# Side-chain changes in a nanobody designed against an Actinomycetota AAA family ATPase

The target is an AAA family ATPase from Actinomycetota.

Target sequence: MFAVVITGPPGAGKRSVLTALADALSDDDIAHASVEIETLVWTHPAVTDAQWMRHAQATCELHREAGHRLLLVAQTLETDDDVAQLLAALRADEHLLVRLEAQPATLSERIVKREPASWSRLPGLVEHAQELATTMPALGGVDLIISTEGECADDVAARIRAARPDRFARAGS

Starting nanobody, numbered sequentially rather than by an antibody scheme: QVQLQESGGGLVQAGGSLRLSCAASGSTSGISLMGWYRQAPGKQREFVAISVRGINIYAGSVKGRFTISRDNAKNTVYLQMNSLEPEDTAVYYCNVLKDDRAYWGQGTQVTVSA

All structures and binding outcomes here come from computation, and none from experiment.

## 1. Position 53

The first candidate changes R to Y at position 53, in the binder's CDR2, and is computed to be favorable. The arginine lies against V112 and K113 on a target helix. Tyrosine keeps those contacts and also rests against the target's E109, forming a hydrogen bond with it. A bulky, uncharged side chain plausibly suits this patch because it covers the valine without bringing a positive charge near the lysine. Y53 is carried forward.

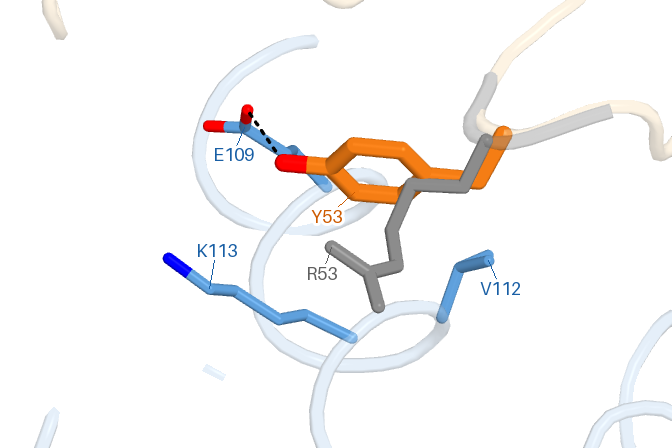
R to Y at position 53 beside target E109, V112 and K113, with the old side chain in gray, the new one in orange and target residues in blue. Only one of the repeated predictions is pictured each time, with dashes for its possible hydrogen bonds; the text follows the consensus of the predictions, so the two can differ.

## 2. Position 57

Changing I to Y at position 57, also in CDR2, is computed to be strongly unfavorable. The isoleucine sits against the target's nonpolar P123 and V126, whereas the tyrosine variant cannot be placed reliably on the target. The larger ring may not fit there, so I57 stays.

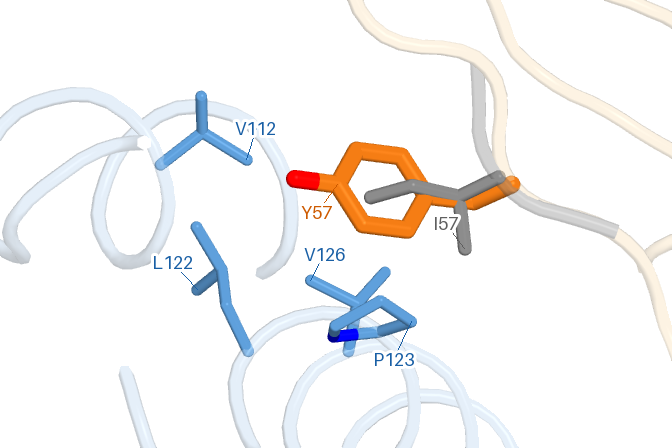
I to Y at position 57, with target V112, L122, P123 and V126.

## 3. Position 58

A change of Y to K at position 58 in CDR2 is computed to be neutral. Both side chains only graze the target's E127, and the added positive charge finds no salt bridge. Y58 is retained.

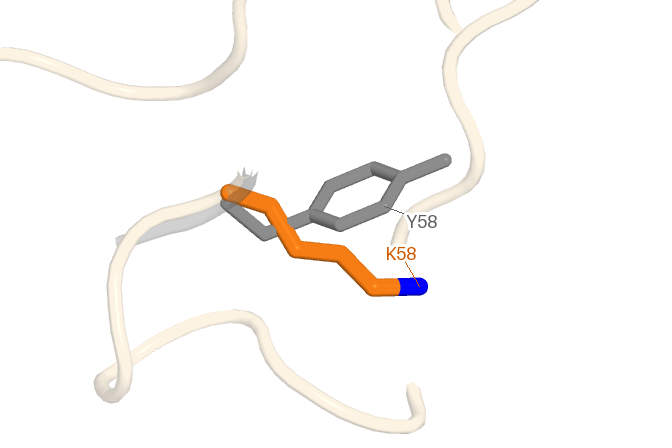
Y to K at position 58, with no target residue near enough to be drawn.

## 4. Position 97

In CDR3, L to K at position 97 is computed to be highly unfavorable. The leucine rests against the target's E109, which might seem to invite a positive charge, yet the lysine variant has no dependable binding pose. The site may need nonpolar packing more than charge pairing. The best design so far keeps L97.

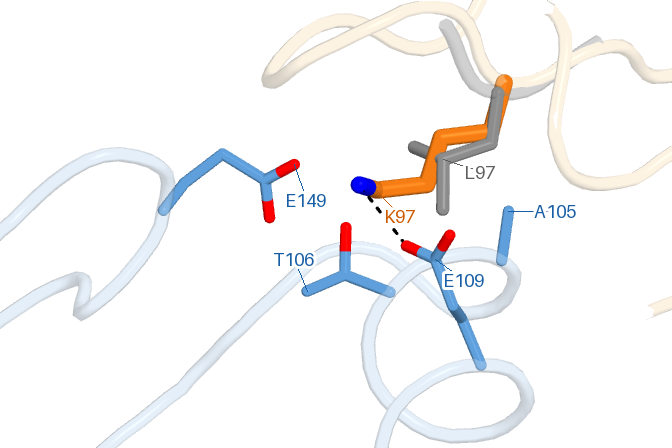
L to K at position 97, with target A105, T106, E109 and E149.

## 5. Position 102

The candidate with A to N at position 102, in CDR3, is computed to be favorable. Alanine touches only the target's Q103. Asparagine preserves that contact, and its amide forms hydrogen bonds to the target's T106 and E149. Elsewhere, the binder's framework Y37 gains a hydrogen bond to the backbone of target A105. The benefit probably comes from engaging polar groups that a methyl group cannot satisfy. N102 joins Y53 in the best design so far.

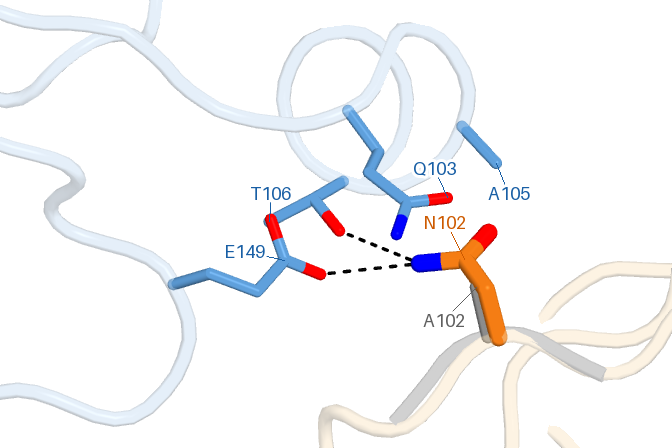
A to N at position 102, with target Q103, A105, T106 and E149.

## 6. Position 97

With L to R at position 97, the outcome is computed to be unfavorable. Where leucine contacts the target's E109, arginine lies along A105, T106 and E109, hydrogen-bonds to T106 and forms salt bridges with E109 and E149. The binder's N102 also gains a hydrogen bond to target Q103, while its S32 loses packing against E109.

The richer contacts do not account for the poorer result. As with lysine, the cost of stripping water from a charged group may outweigh what it gains. L97 remains.

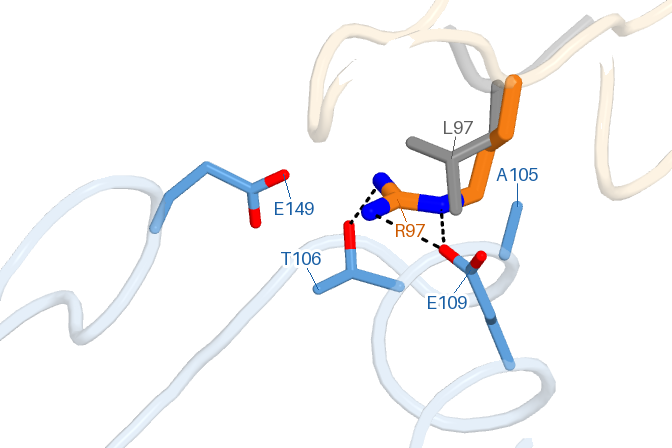
L to R at position 97, with target A105, T106, E109 and E149.

## 7. Position 33

The change of L to E at position 33, in CDR1, is computed to be severely unfavorable. Leucine covers the target's A105, and with glutamate no convincing complex emerges. A carboxylate is likely a poor partner for that methyl group and may be repelled by the target's nearby E109. The change is discarded.

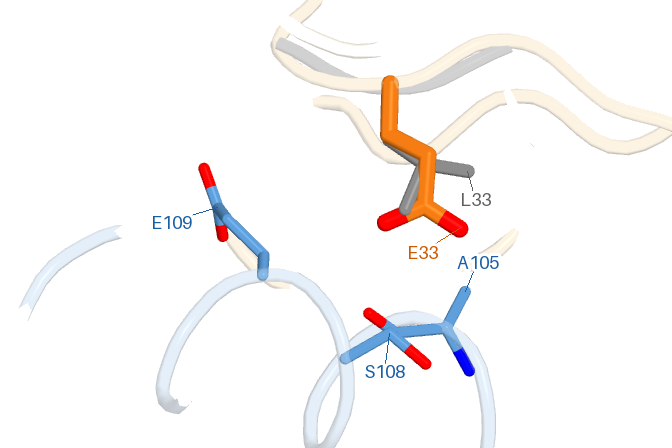
L to E at position 33, laid onto the earlier design's pose, with target A105, S108 and E109.

## 8. Positions 53 and 55

This candidate combines Y to G at position 53 with I to T at position 55, and the pair is computed to be strongly unfavorable. Glycine holds no persistent contact, giving up the tyrosine's hold on target E109, V112 and K113. Threonine only brushes target V112, whereas isoleucine rests on A117 in a target loop. The binder's S32 also loses packing against E109. Shrinking these CDR2 side chains probably removes too much contact surface, although their separate effects are unknown. Neither change is kept.

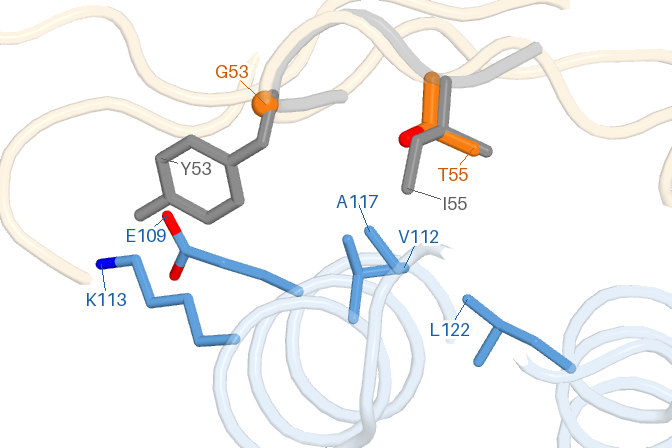
Y to G at position 53 and I to T at position 55, with target E109, V112, K113, A117 and L122.

## 9. Position 50

Little changes with I to L at position 50 in CDR2, which is computed to be neutral. Each isomer makes only marginal contact with the target's S108, V126 and Q130, so moving the branch point seems to offer nothing. The best design so far keeps I50.

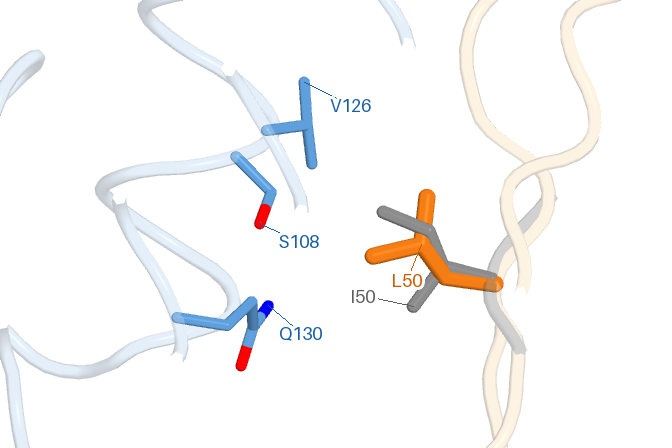
I to L at position 50, with target S108, V126 and Q130.

## 10. Positions 53 and 97

Together, Y to R at position 53 and L to K at position 97 are computed to be very unfavorable. The original residues both contact the target's E109, with the tyrosine also covering V112 and K113, but the variant yields no trustworthy pose. Each change has already fared worse on its own than the residue it replaces, and combining positive charges around E109 brings no rescue. Both are set aside.

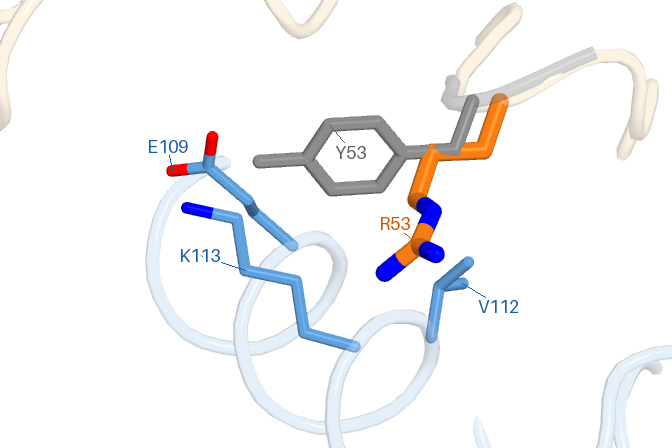
Y to R at position 53, from the paired change, with target E109, V112 and K113.

## 11. Positions 97 and 100

A candidate carrying L to T at position 97 and D to T at position 100 is computed to be strongly unfavorable. Beforehand, the leucine lies against the target's E109 and the aspartate places a like charge near it. Afterwards, the binding pose is uncertain. Any relief from repulsion may be outweighed by the loss of nonpolar bulk at 97, but the pair cannot show which change is responsible. CDR3 keeps L97 and D100.

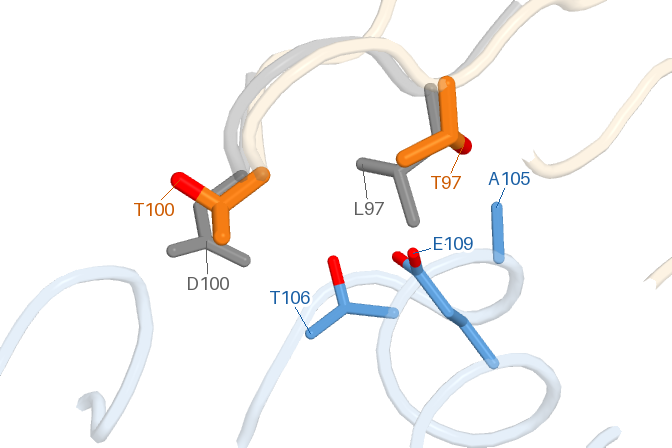
L to T at position 97 and D to T at position 100, with target A105, T106 and E109.

## 12. Position 97

L to I at position 97 is computed to be neutral. Isoleucine maintains the leucine's contact with target E109 and adds one with A105. Its similar size and nonpolar character probably explain why it is tolerated where charged residues are not. With no clear gain, L97 stays.

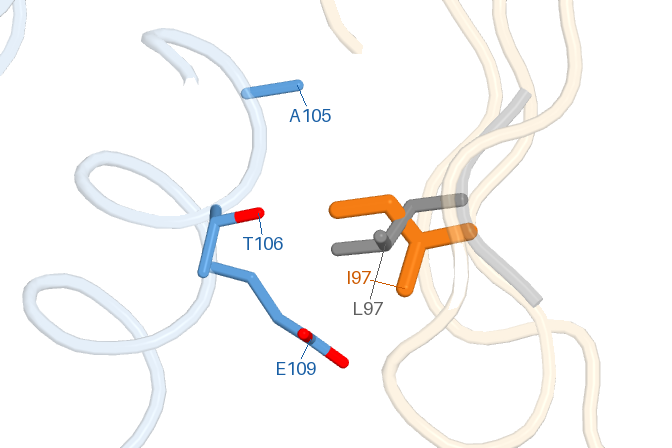
L to I at position 97, with target A105, T106 and E109.

## 13. Position 95

For N to S at position 95, in CDR3, the effect is computed to be unfavorable. Either residue only skims the target's A105, and the losses appear elsewhere. The binder's Y37 loses its hydrogen bond to the A105 backbone, and its N102 loses those to target T106 and E149. This suggests that N95 helps position its neighbors, and it is retained.

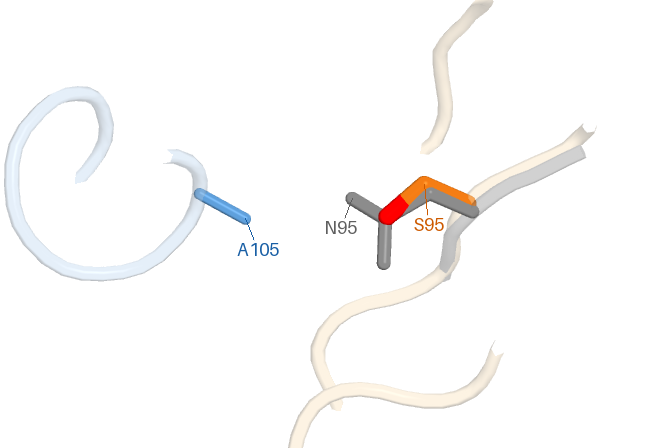
N to S at position 95, with target A105.

## 14. Position 59

Changing A to N at position 59 in CDR2 is computed to be essentially neutral. Like alanine, asparagine has only glancing contact with the target's E127, and its amide gains no hydrogen bond to the target. A59 stays.

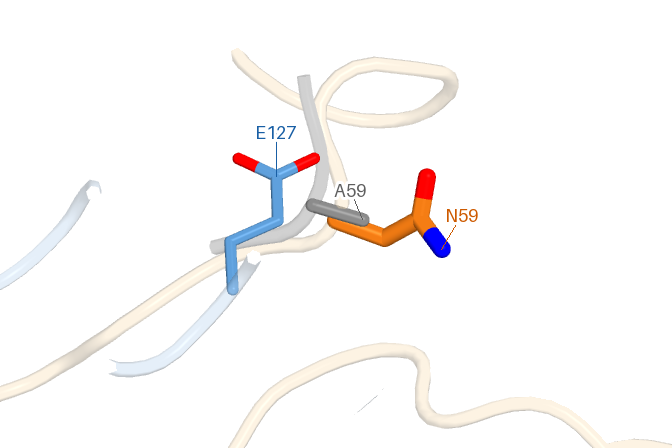
A to N at position 59, with target E127.

## 15. Positions 50 and 97

The combination of I to Q at position 50 and L to I at position 97 is computed to be favorable. Glutamine replaces faint contacts with target S108, V126 and Q130 by a hydrogen bond to S108. I97 again touches target A105 as well as E109, while the binder's Y37 loses packing against Q130.

Since I97 alone is neutral in the same background, the gain probably stems from the glutamine reaching the serine hydroxyl, although Q50 is not tested alone and could depend on I97. Both changes enter the best design so far.

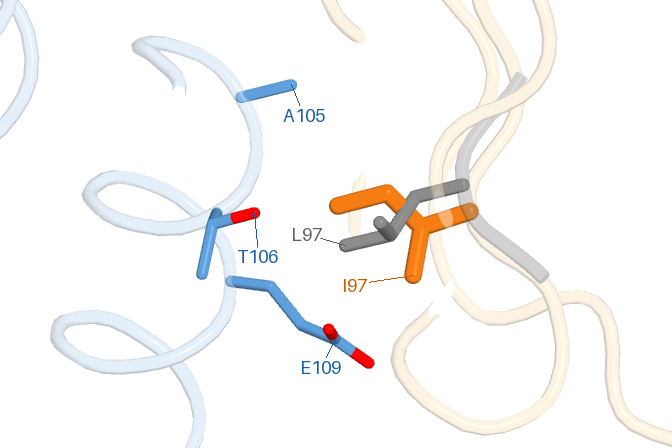
L to I at position 97, from the paired change, with target A105, T106 and E109.

## 16. Position 53

Y to E at position 53 is computed to be unfavorable. Glutamate still touches the target's V112 but loses the tyrosine's contacts with K113 and E109, including the hydrogen bond. The binder's S32 also loses packing against E109. With oppositely charged target residues flanking the valine, either charge may meet repulsion here, which would fit the result for arginine too. Y53 stays.

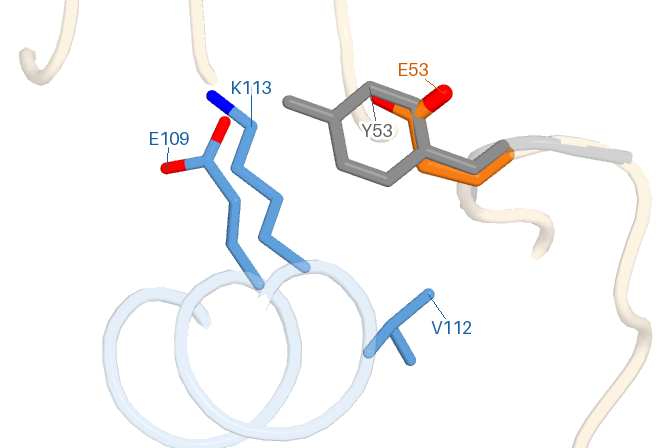
Y to E at position 53, with target E109, V112 and K113.

## 17. Position 53

The candidate with Y to L at position 53 is computed to be about neutral. Leucine covers target V112 and K113 but gives up the packing and hydrogen bond with E109, and the binder's L33 also loses contact with E109. The tyrosine's hydrogen bond therefore appears dispensable, and uncharged bulk seems to matter more. The best design so far retains Y53.

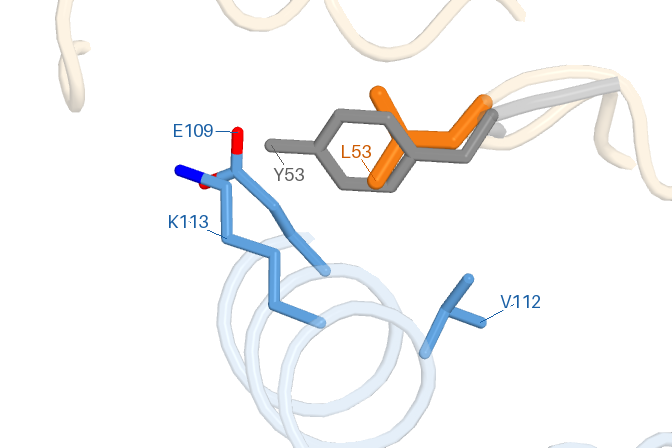
Y to L at position 53, with target E109, V112 and K113.

## 18. Position 95

A change of N to Y at position 95 is computed to be highly unfavorable. Asparagine makes only slight contact with the target's A105, yet the tyrosine variant has no reliable pose. The ring may crowd its neighbors. Taken with the serine result, this suggests a site sensitive to size in both directions, and N95 is kept.

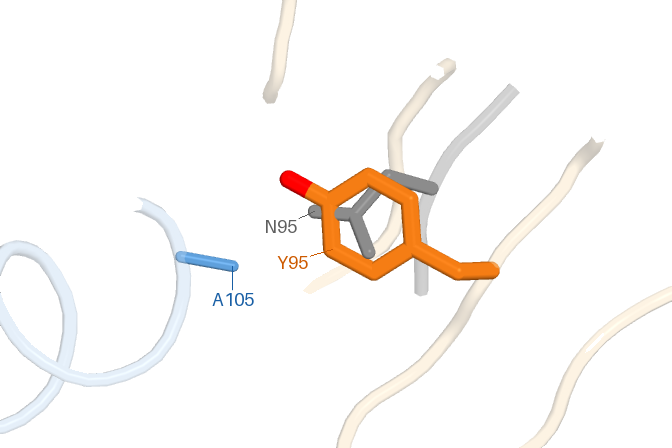
N to Y at position 95, with target A105.

## The resulting design

The overall best is candidate 15, which carries Q50, Y53, I97 and N102. It is computed to be far more favorable than the starting nanobody, and its interface is predicted with confidence.

Final sequence: QVQLQESGGGLVQAGGSLRLSCAASGSTSGISLMGWYRQAPGKQREFVAQSVYGINIYAGSVKGRFTISRDNAKNTVYLQMNSLEPEDTAVYYCNVIKDDRNYWGQGTQVTVSA

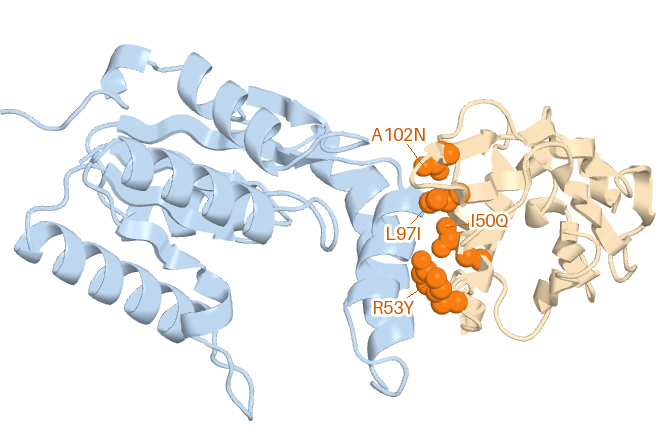
The whole final complex, with the target in pale blue, the binder in pale orange and the side chains that differ from the start as orange spheres.

## What the predictions favor against this target

The modelled interface centers on the target's helical stretch from P104 to K113. The predictions favor large, uncharged binder side chains over it: leucine at 33 and leucine or isoleucine at 97 against A105 and E109, and tyrosine or leucine at 53 against V112 and K113. Binder S32 hydrogen-bonds to E109, and V52, I55 and I57 extend the nonpolar cover across target V112, A117, P123 and V126.

Neutral amides are favored where they reach a polar partner, with binder N102 meeting target T106 and E149, and binder Q50, alongside I97, meeting target S108. N95 appears to support the interface indirectly, while positions 58 and 59 tolerate the changes tried. The framework contributes too, though it is never varied: Y37 and F47 meet target Q130, G60 and K63 engage E127, and W104 bonds to Q103.

The predictions disfavor positive charge at binder position 97, even when salt bridges form, either charge at 53, and negative charge at 33. They also argue against tyrosine at 57 or 95, serine at 95, and the paired moves to smaller side chains at 53 and 55 or to threonine at 97 and 100.